User: My target is a DUF771 domain-containing protein, and my binder is a nanobody.

Target sequence: MAQLSIPIPDEQISSAVMEVVKKLHLVPKSDLKGITWDINEFRKQCCGGKSANWVRTFIFDEFPETDYENGGWCIAPHKQAGTRGTTIFAYEATRWMEAHKHDIDWNARLAN

Starting design: EVQLVESGGGVVQPGGSLRLSCAASGFTISIVVSYWYRQAAGIERELIASISIDGTTKYVDSVKGRFTISRDNSENTMYLQMNSLRAEDTGLYYCAAAVLVPGEPGLSKRYWGQGTLVTVSS

Here is the predicted structure of the unmutated complex.
């Protein structure tokens, strides 16, 4: 079976591959050091796309140790009037999520 | 060795009070987030109160104004004062602590006590 070979510039391949790798959490943990996420990046990278309200309720509220003030990795786990949104230290958050993914109730539903 | 041991559970009439204790060993309770959970029969364990490192407390709505979480750092012990108890407060009460892993910033491990039974019945 002959394969069609199409020359694609290395930088386009690398950029596209890195986008997929990040979405699948295949990026090595050391590559995330010093990187910060907002809630939208965190929910997509670590939470299977659960809504921001779901994440704040069933992760941040259920596990207060995630709060930076408690030694964790999440600054401002809830929005406040007049402030920027949540800031998440990506390296620490991914390590914590891997260690605690079985403690999270992924089937939890927000109250009406 | 990290251990949490609950005590103070028992049988009480509606409107009564109980004080639960959670004695910690193998770590310092004032430098971790600590929790009280309860579990009624047939229901998953639910978080009811937490106390943060700075002493900030949080409660679920069903216990606000009736329950008070506190700690005594000299005794390395956390408490749950339960007032105005109701039949729906019946269940196993667990303490838990998120103990930081040495040398691993942001990483914690949850340790659980064995549970102490609280029964509210007339």
């Amino acid at each position: 079976m002959a394969q069609l070979s199409i020359p694609i510039p290395d930088e386009q391949i690398s950029s596209a591959v890195m986008e997929v790798v990040k979405k699948l959490h295949l990026v090595p943990k050391s590559d995330l050091k010093g990187i910060t996420w907002d809630i939208n990046e965190f929910r997509k990278q670590c939470c299977g796309g659960k809504s921001a309200n779901w994440v704040r309720t069933f992760i941040f509220d259920e596990f207060p140790e995630t709060d930076y003030e408690n030694g964790g990795w999440c600054i401002a786990p809830h929005k406040q009037a007049g402030t920027r949104g949540t800031t998440i230290f990506a390296y620490e958050a991914t390590r914590w999520m891997e260690a605690h993914k079985h403690d999270i109730d992924w089937n939890a539903r927000l109250a009406n | 060795e990290v251990q949490l041991v609950e005590s103070g559970g028992g049988v009480v009439q509606p409107g009564g009070s109980l004080r639960l204790s959670c004695a910690a060993s193998g770590f310092t309770i004032s430098i971790v987030v600590s929790y009280w959970y309860r579990q009624a029969a047939g229901i998953e364990r639910e978080l009811i109160a937490s106390i943060s490192i700075d002493g900030t407390t949080k409660y679920v709505d069903s216990v606000k104004g009736r329950f008070t979480i506190s700690r005594d750092n000299s005794e390395n012990t956390m408490y749950l004062q339960m007032n105005s108890l109701r039949a729906e407060d019946t269940g196993l009460y667990y303490c838990a602590a998120a103990v930081l892993v040495p040398g691993e910033p942001g990483l914690s491990k949850r340790y659980w006590g064995q549970g102490t039974l609280v029964t509210v019945s007339s």

How does this design sit on the target?

Expert: With each chain numbered sequentially, without an antibody scheme, binder Val33 and Tyr35 in CDR1 and Ser52 and Ile53 in CDR2 cover a patch formed by target Pro64, Glu65 and Asn70. In CDR3, binder Ala98 and Arg110 also meet target Glu65, while binder Glu104, Leu107 and Ser108 reach the helical target residues Arg95, Trp96 and His100. In the framework, binder Leu47 rests against target Glu62.

All structures and outcomes here are computed predictions, with no binding measurements behind them. Each mutant is built on the best binder so far, the reference, and compared with it.

User: I'm deciding whether to order Val33 to Glu with Glu104 to Thr. Does it bind better or worse than the starting design?

Expert: Far worse; predicted binding drops sharply. Binder Val33 lies against target Pro64, Glu65 and Asn70, and binder Glu104 forms a salt bridge with target Arg95. The mutant has no reliable pose. Adding an acid beside target Glu65 and removing the salt bridge could both hurt, but their effects can't be separated.

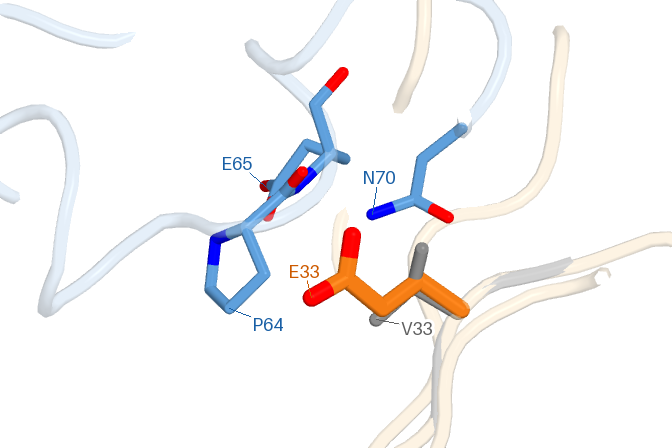
Val33 to Glu is overlaid on the reference pose, with the old side chain gray, the new one orange, and target Pro64, Glu65 and Asn70 blue. Only one of the repeated predictions is pictured each time, with dashes for its possible hydrogen bonds; the description keeps to bonds found in a majority of the models.

User: Should I worry that Ala98 to Arg might wreck binding?

Expert: Yes, binding is predicted to worsen. Binder Ala98 sits against target Glu65. Arginine could in principle pair with that acid, but no dependable pose emerges, so its size may be a poor match.

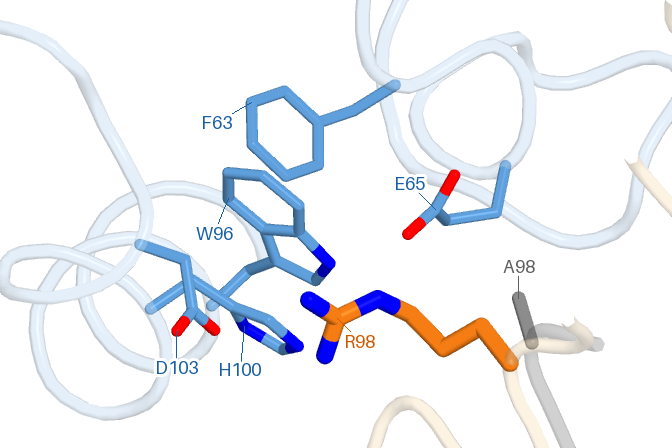
Ala98 to Arg is overlaid on the reference pose near target Phe63, Glu65 and Trp96.

User: What would you anticipate from Val33 to Lys with Ala98 to Lys?

Expert: A large decline in predicted binding. Both original side chains are small, nonpolar and in contact with target Glu65. The mutant can't be placed confidently, which suggests that complementary charge doesn't make up for lost fit.

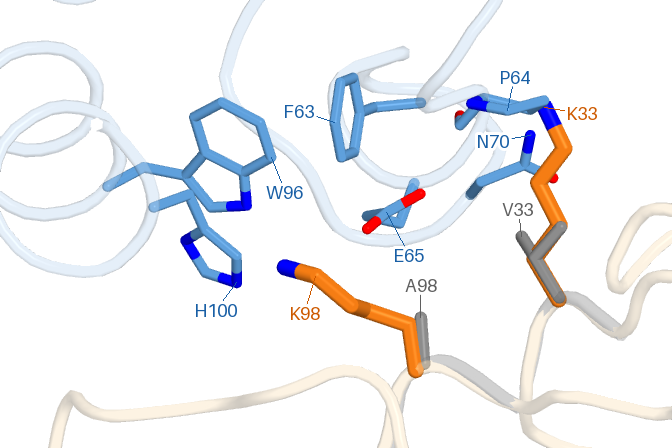
Val33 to Lys and Ala98 to Lys are overlaid on the reference pose near target Pro64, Glu65 and Asn70.

User: Does Arg110 to Leu bind better or worse than the reference?

Expert: Worse; modelled binding drops. Binder Arg110 forms a salt bridge with target Glu65, hydrogen-bonds to the backbone of target Glu62 and leans on target Phe63. Leucine's placement is uncertain, but its side chain can't supply those polar interactions, which probably explains the loss.

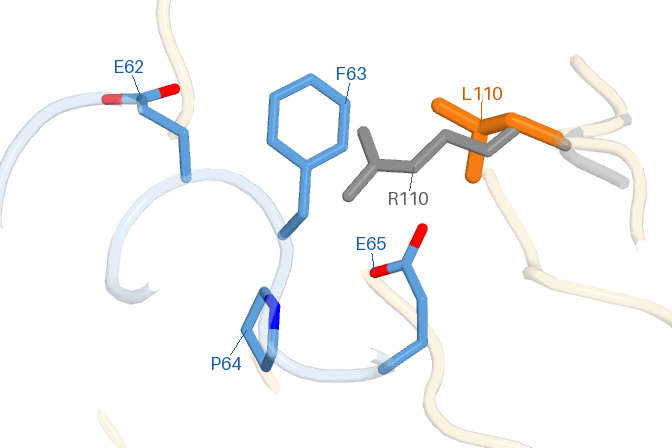
Arg110 to Leu is overlaid on the reference pose near target Glu62, Phe63 and Glu65.

User: Is Ser50 to Trp with Pro105 to Asn a risk to binding?

Expert: Yes, binding is expected to weaken. Binder Ser50 only grazes target Pro64, as binder Pro105 does target Glu92. With no trustworthy mutant pose, these slight contacts don't explain the decline.

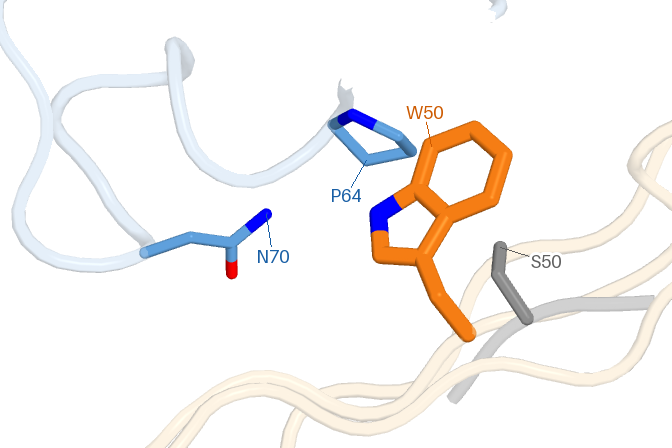
Ser50 to Trp is shown with target Pro64 and Asn70.

User: What outcome would you expect from Arg110 to Ile?

Expert: A steep predicted decline. Isoleucine, like leucine, can't reproduce arginine's bonds to target Glu62 and Glu65, and the pose is again unresolved. A hydrophobic side chain near target Phe63 seems insufficient.

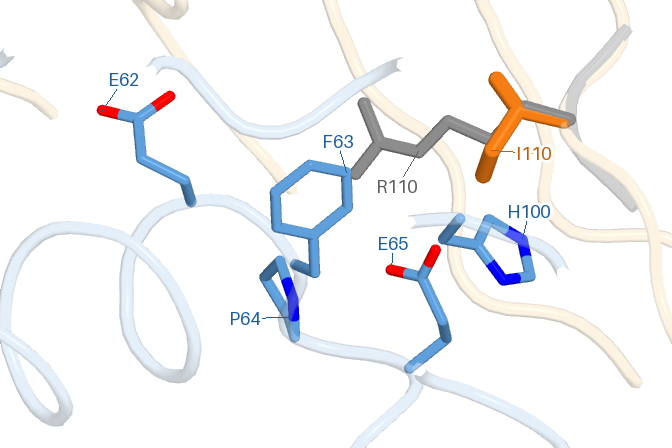
Arg110 to Ile is overlaid on the reference pose near target Glu62, Phe63 and Glu65.

User: I'm considering Gly106 to Thr with Lys109 to His. Better or worse?

Expert: Worse, according to the prediction. Binder Gly106 skims target Gly71, Gly72, Trp73 and Trp96, and binder Lys109 just reaches target His100. The mutant has no clear pose. CDR3 may need glycine's flexibility, though either mutation could be responsible.

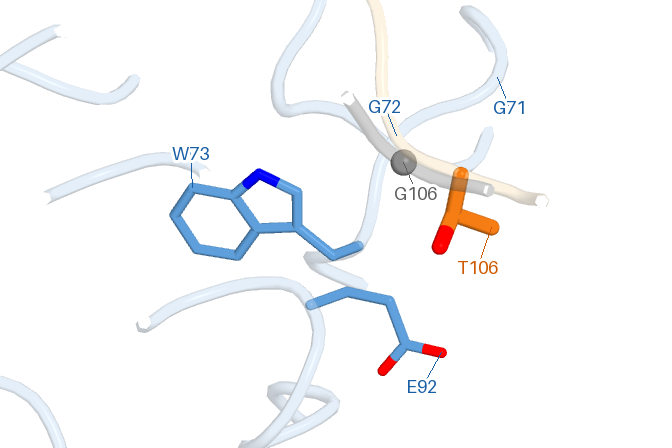
Gly106 to Thr is shown with target Gly71, Gly72, Trp73 and Glu92.

User: Should I be concerned about Tyr35 to Asp with Arg110 to Tyr?

Expert: Yes, binding is predicted to worsen greatly. Binder Tyr35 rests on target Pro64 and hydrogen-bonds to target Glu65, the salt-bridge partner of binder Arg110. No reliable pose remains, plausibly because the mutations add a negative charge and remove a positive one beside that acid.

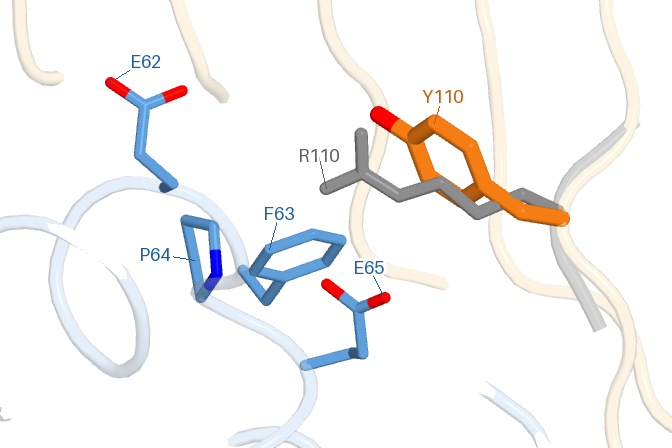
Arg110 to Tyr is overlaid on the reference pose near target Glu62, Phe63, Pro64 and Glu65.

User: What do you anticipate for Ser52 to Phe?

Expert: A large improvement in predicted binding, making this mutant the reference. Binder Ser52 hydrogen-bonds to target Asn70, whereas phenylalanine packs against both that residue and target Pro64. Aromatic rings sit well against proline, so the broader contact probably outweighs the lost bond. A close approach between like charges, binder Glu44 and target Asp105, also disappears.

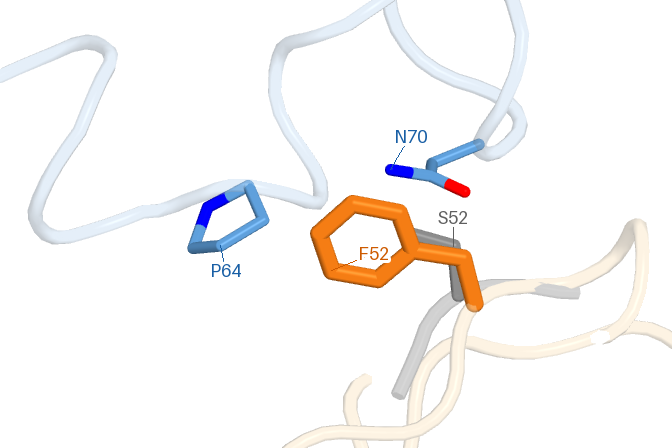
Ser52 to Phe is shown with target Pro64 and Asn70.

User: Does Phe52 to Glu with Ser108 to Asp bind better or worse than this new reference?

Expert: Much worse; computed binding falls steeply. The mutations remove the ring lying on target Pro64 and Asn70, along with the serine that hydrogen-bonds to target Trp96 and, through its backbone, to target His100. The pose is uncertain, and the added acids may also suit this acid-rich surface poorly.

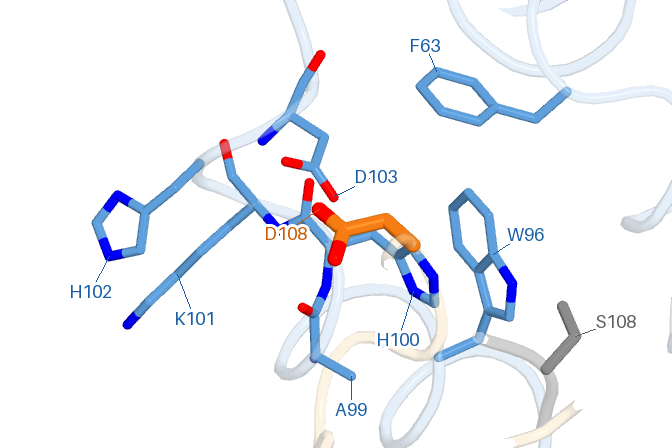
Ser108 to Asp is overlaid on the reference pose near target Trp96, His100 and Asp103.

User: Could Ser108 to Tyr spoil binding?

Expert: Yes, a large loss is predicted. Tyrosine keeps a hydroxyl but carries it much farther from the backbone. The mutant has no convincing pose, suggesting that serine's bonding to target Trp96 and His100 depends on its compact shape.

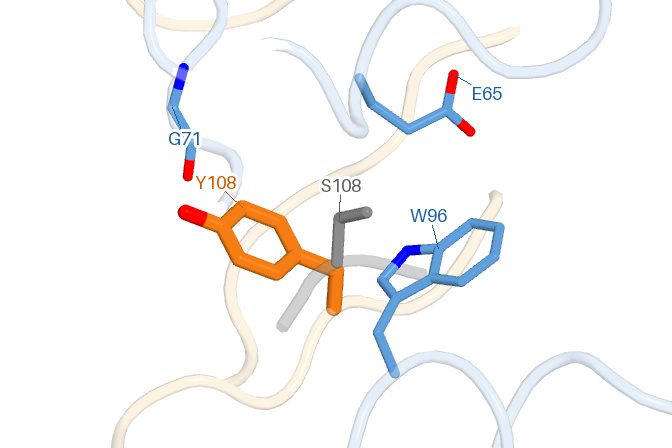
Ser108 to Tyr is overlaid on the reference pose near target Glu65, Gly71 and Trp96.

User: What would Phe52 to Glu with Leu107 to Thr do?

Expert: It brings a large predicted decline. In the reference, binder Phe52 covers target Pro64 and Asn70, and binder Leu107 lies against target Trp96. The mutant can't be positioned reliably. Lost hydrophobic packing is a likely cause, though neither mutation is isolated.

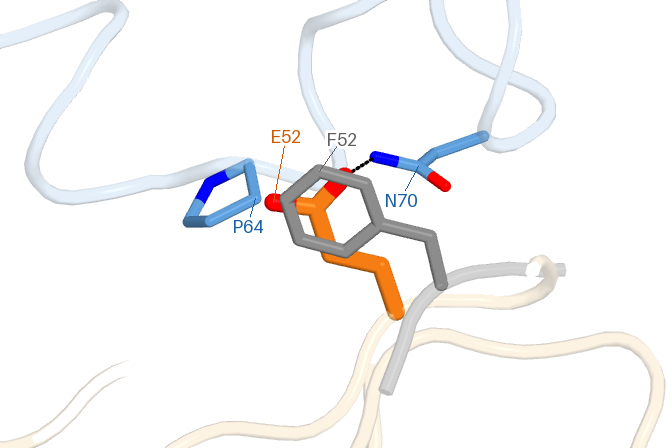
Phe52 to Glu is shown with target Pro64 and Asn70.

User: If I order Val33 to Leu with Ser108 to Met, should I expect better or worse binding?

Expert: Far worse, by prediction. Binder Leu33 keeps valine's contact with target Asn70 but trades target Pro64 for Glu65. Binder Met108 touches target Gly71 and loses serine's bonds to target Trp96 and His100. Binder Phe52 also leaves target Pro64, and binder Ile53 leaves target Asn70. New hydrogen bonds from binder Tyr37 and Leu47 to target Glu62 apparently don't compensate.

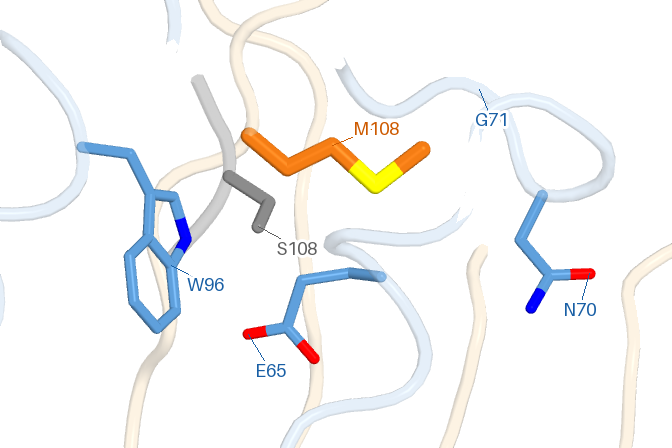
Ser108 to Met is shown with target Glu65, Asn70, Gly71 and Trp96.

User: Should I worry about Arg110 to Lys?

Expert: Yes, binding is predicted to be much weaker. Lysine keeps the salt bridge to target Glu65 but loses the bond to target Glu62 and the packing on target Phe63. Binder Ser108 also lets go of target Trp96 and His100. Arginine's flat, hydrogen-bonding guanidinium group seems to matter beyond its charge.

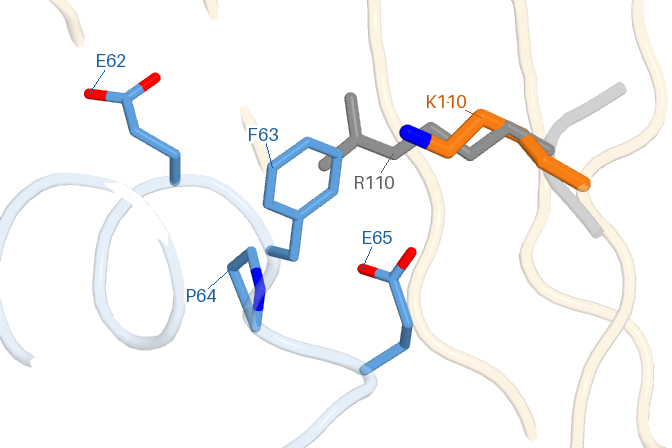
Arg110 to Lys is shown with target Glu62, Phe63, Pro64 and Glu65.

User: What do you expect from Ala98 to Gly?

Expert: A large decline in modelled binding. Without alanine's methyl group, the position hardly reaches target Glu65, and binder Ile53 loses its backbone hydrogen bond to target Asn70. Since arginine also fares poorly, alanine may offer just enough bulk while keeping the backbone steadier than glycine does.

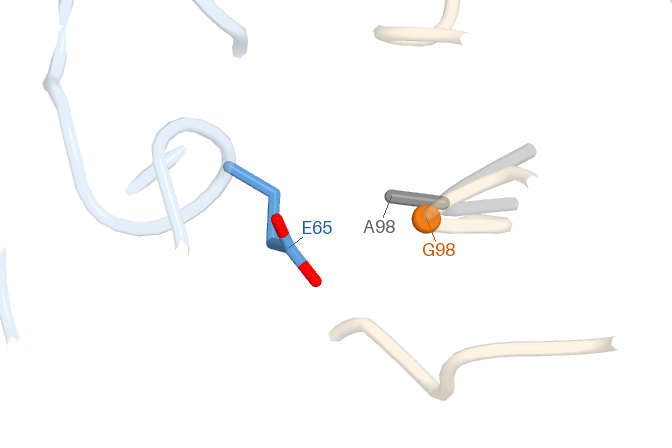
Ala98 to Gly is shown with target Glu65.

User: Is Ile29 to Leu better or worse than the reference?

Expert: Neither; predicted binding is about the same, so the reference keeps Ile29. Neither side chain makes steady contact with the target from this CDR1 position, which is probably why the swap matters little.

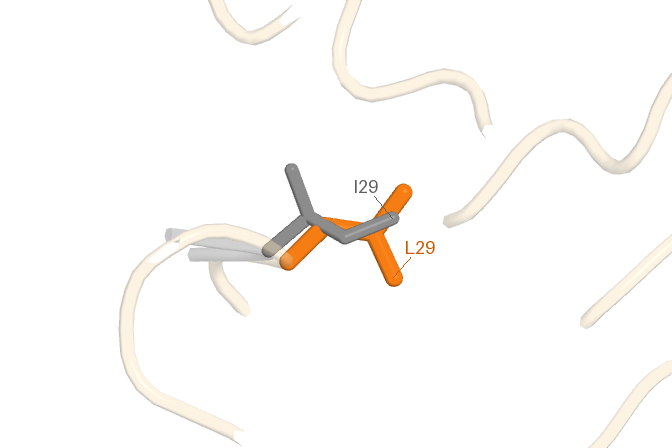
Ile29 to Leu is shown with no target residue close enough to draw.

User: Might Tyr35 to Phe with Phe52 to Trp wreck binding?

Expert: No, it is predicted to enhance binding, and both mutations join the reference. Binder Phe35 stays on target Pro64 but gives up tyrosine's hydrogen bond to target Glu65. Binder Trp52 keeps the contacts with target Pro64 and Asn70 and extends to target Glu65.

The pose also shifts. Binder Tyr37 bonds to the backbone of target Glu62, and binder Glu44 meets target Phe58 while nearing the like charge of target Asp105. Binder Val33 and Ile53 leave target Asn70. The larger ring may help, but neither mutation can take the credit alone.

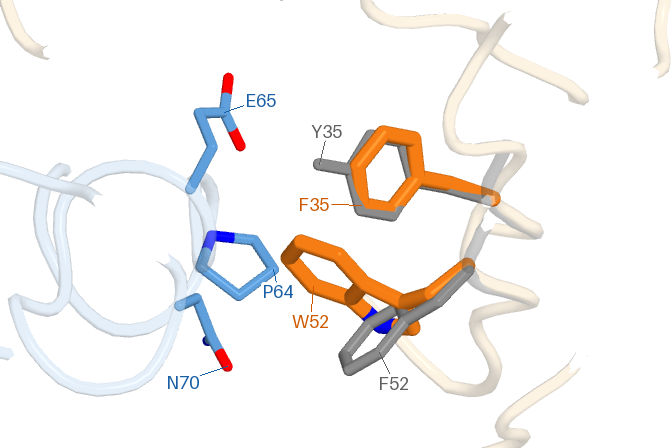
Tyr35 to Phe and Phe52 to Trp are shown near target Pro64, Glu65 and Asn70, with the old binder overlaid on the new pose.

User: What would you anticipate from Arg110 to Lys in this reference?

Expert: A large predicted decline. Binder Arg110 now lies against target Phe63, His100 and Asp103 while keeping its salt bridge to target Glu65. Lysine yields no dependable pose, again suggesting that charge alone can't replace arginine.

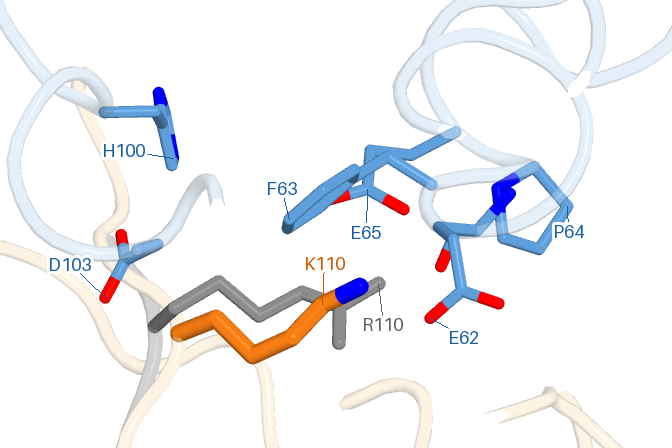
Arg110 to Lys is overlaid on the reference pose near target Phe63, Glu65, His100 and Asp103.

User: Does Gly106 to Ile bind better or worse?

Expert: Worse; predicted binding drops. Binder Gly106 only brushes target Glu92, Arg95 and Trp96, whereas isoleucine packs against target Arg95. However, binder Leu107 loses its own contact there, binder Pro105 moves from target Gly72 to Trp96, and binder Ser108 loses its bond to target Trp96. The added bulk appears to disturb its neighbours.

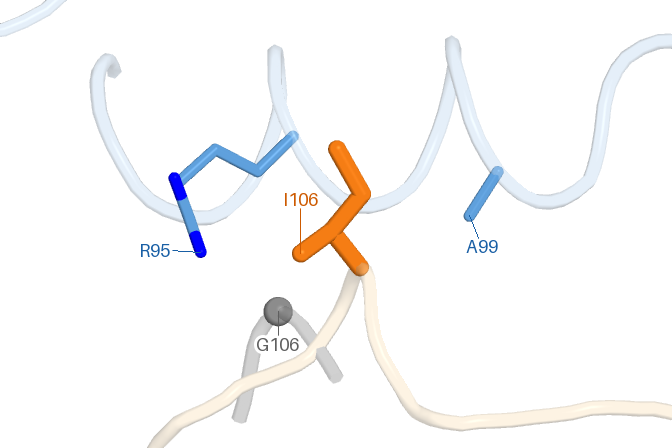
Gly106 to Ile is shown near target Arg95 and Ala99, with the old binder overlaid on the new pose.

User: Which design comes out best overall?

Expert: The one carrying Tyr35 to Phe and Ser52 to Trp, the latter reached through phenylalanine. It is predicted to bind far better than the start, with a confidently modelled interface.

Final design: EVQLVESGGGVVQPGGSLRLSCAASGFTISIVVSFWYRQAAGIERELIASIWIDGTTKYVDSVKGRFTISRDNSENTMYLQMNSLRAEDTGLYYCAAAVLVPGEPGLSKRYWGQGTLVTVSS

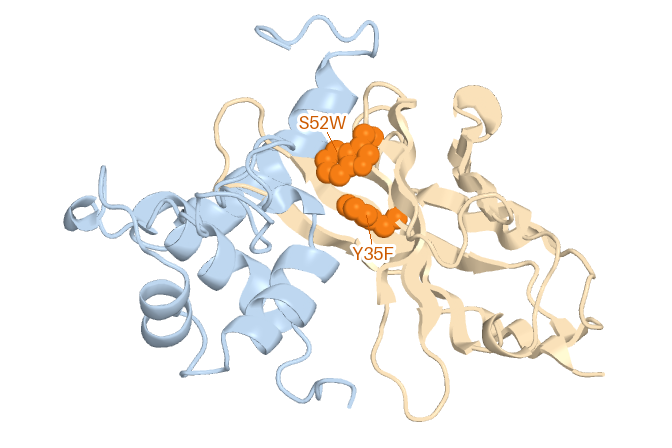
The final complex shows the target in pale blue and the binder in pale orange, with the changed side chains, Phe35 and Trp52, as orange spheres.

User: So what does this target want from a binder?

Expert: The predictions favor aromatic packing around target Pro64 and Asn70. An aromatic ring at binder position 52 gives the clearest gain, and Trp52 paired with Phe35 does best. Binder Leu47 adds packing on target Pro64, and binder Lys58 hydrogen-bonds to target Asn70.

In CDR3, they favor arginine at 110, which combines packing with a salt bridge to target Glu65, and a compact serine at 108 for bonding to target Trp96 and His100. They also favor alanine at binder position 98 and glycine at 106. Binder Glu104 pairs with target Arg95, and the binder's framework holds target Glu62 through Tyr37 and Arg45, though no mutant isolates these contributions.

The predictions argue against replacing binder Arg110, even with lysine, enlarging positions 106 or 108, or resizing position 98 in either direction. Charged side chains at binder positions 33, 35 and 52 also look unfavorable, although that evidence comes only from double mutants. Despite the acidic surface, adding positive charge brings no predicted gain in these mutants, and close fit seems to count for more.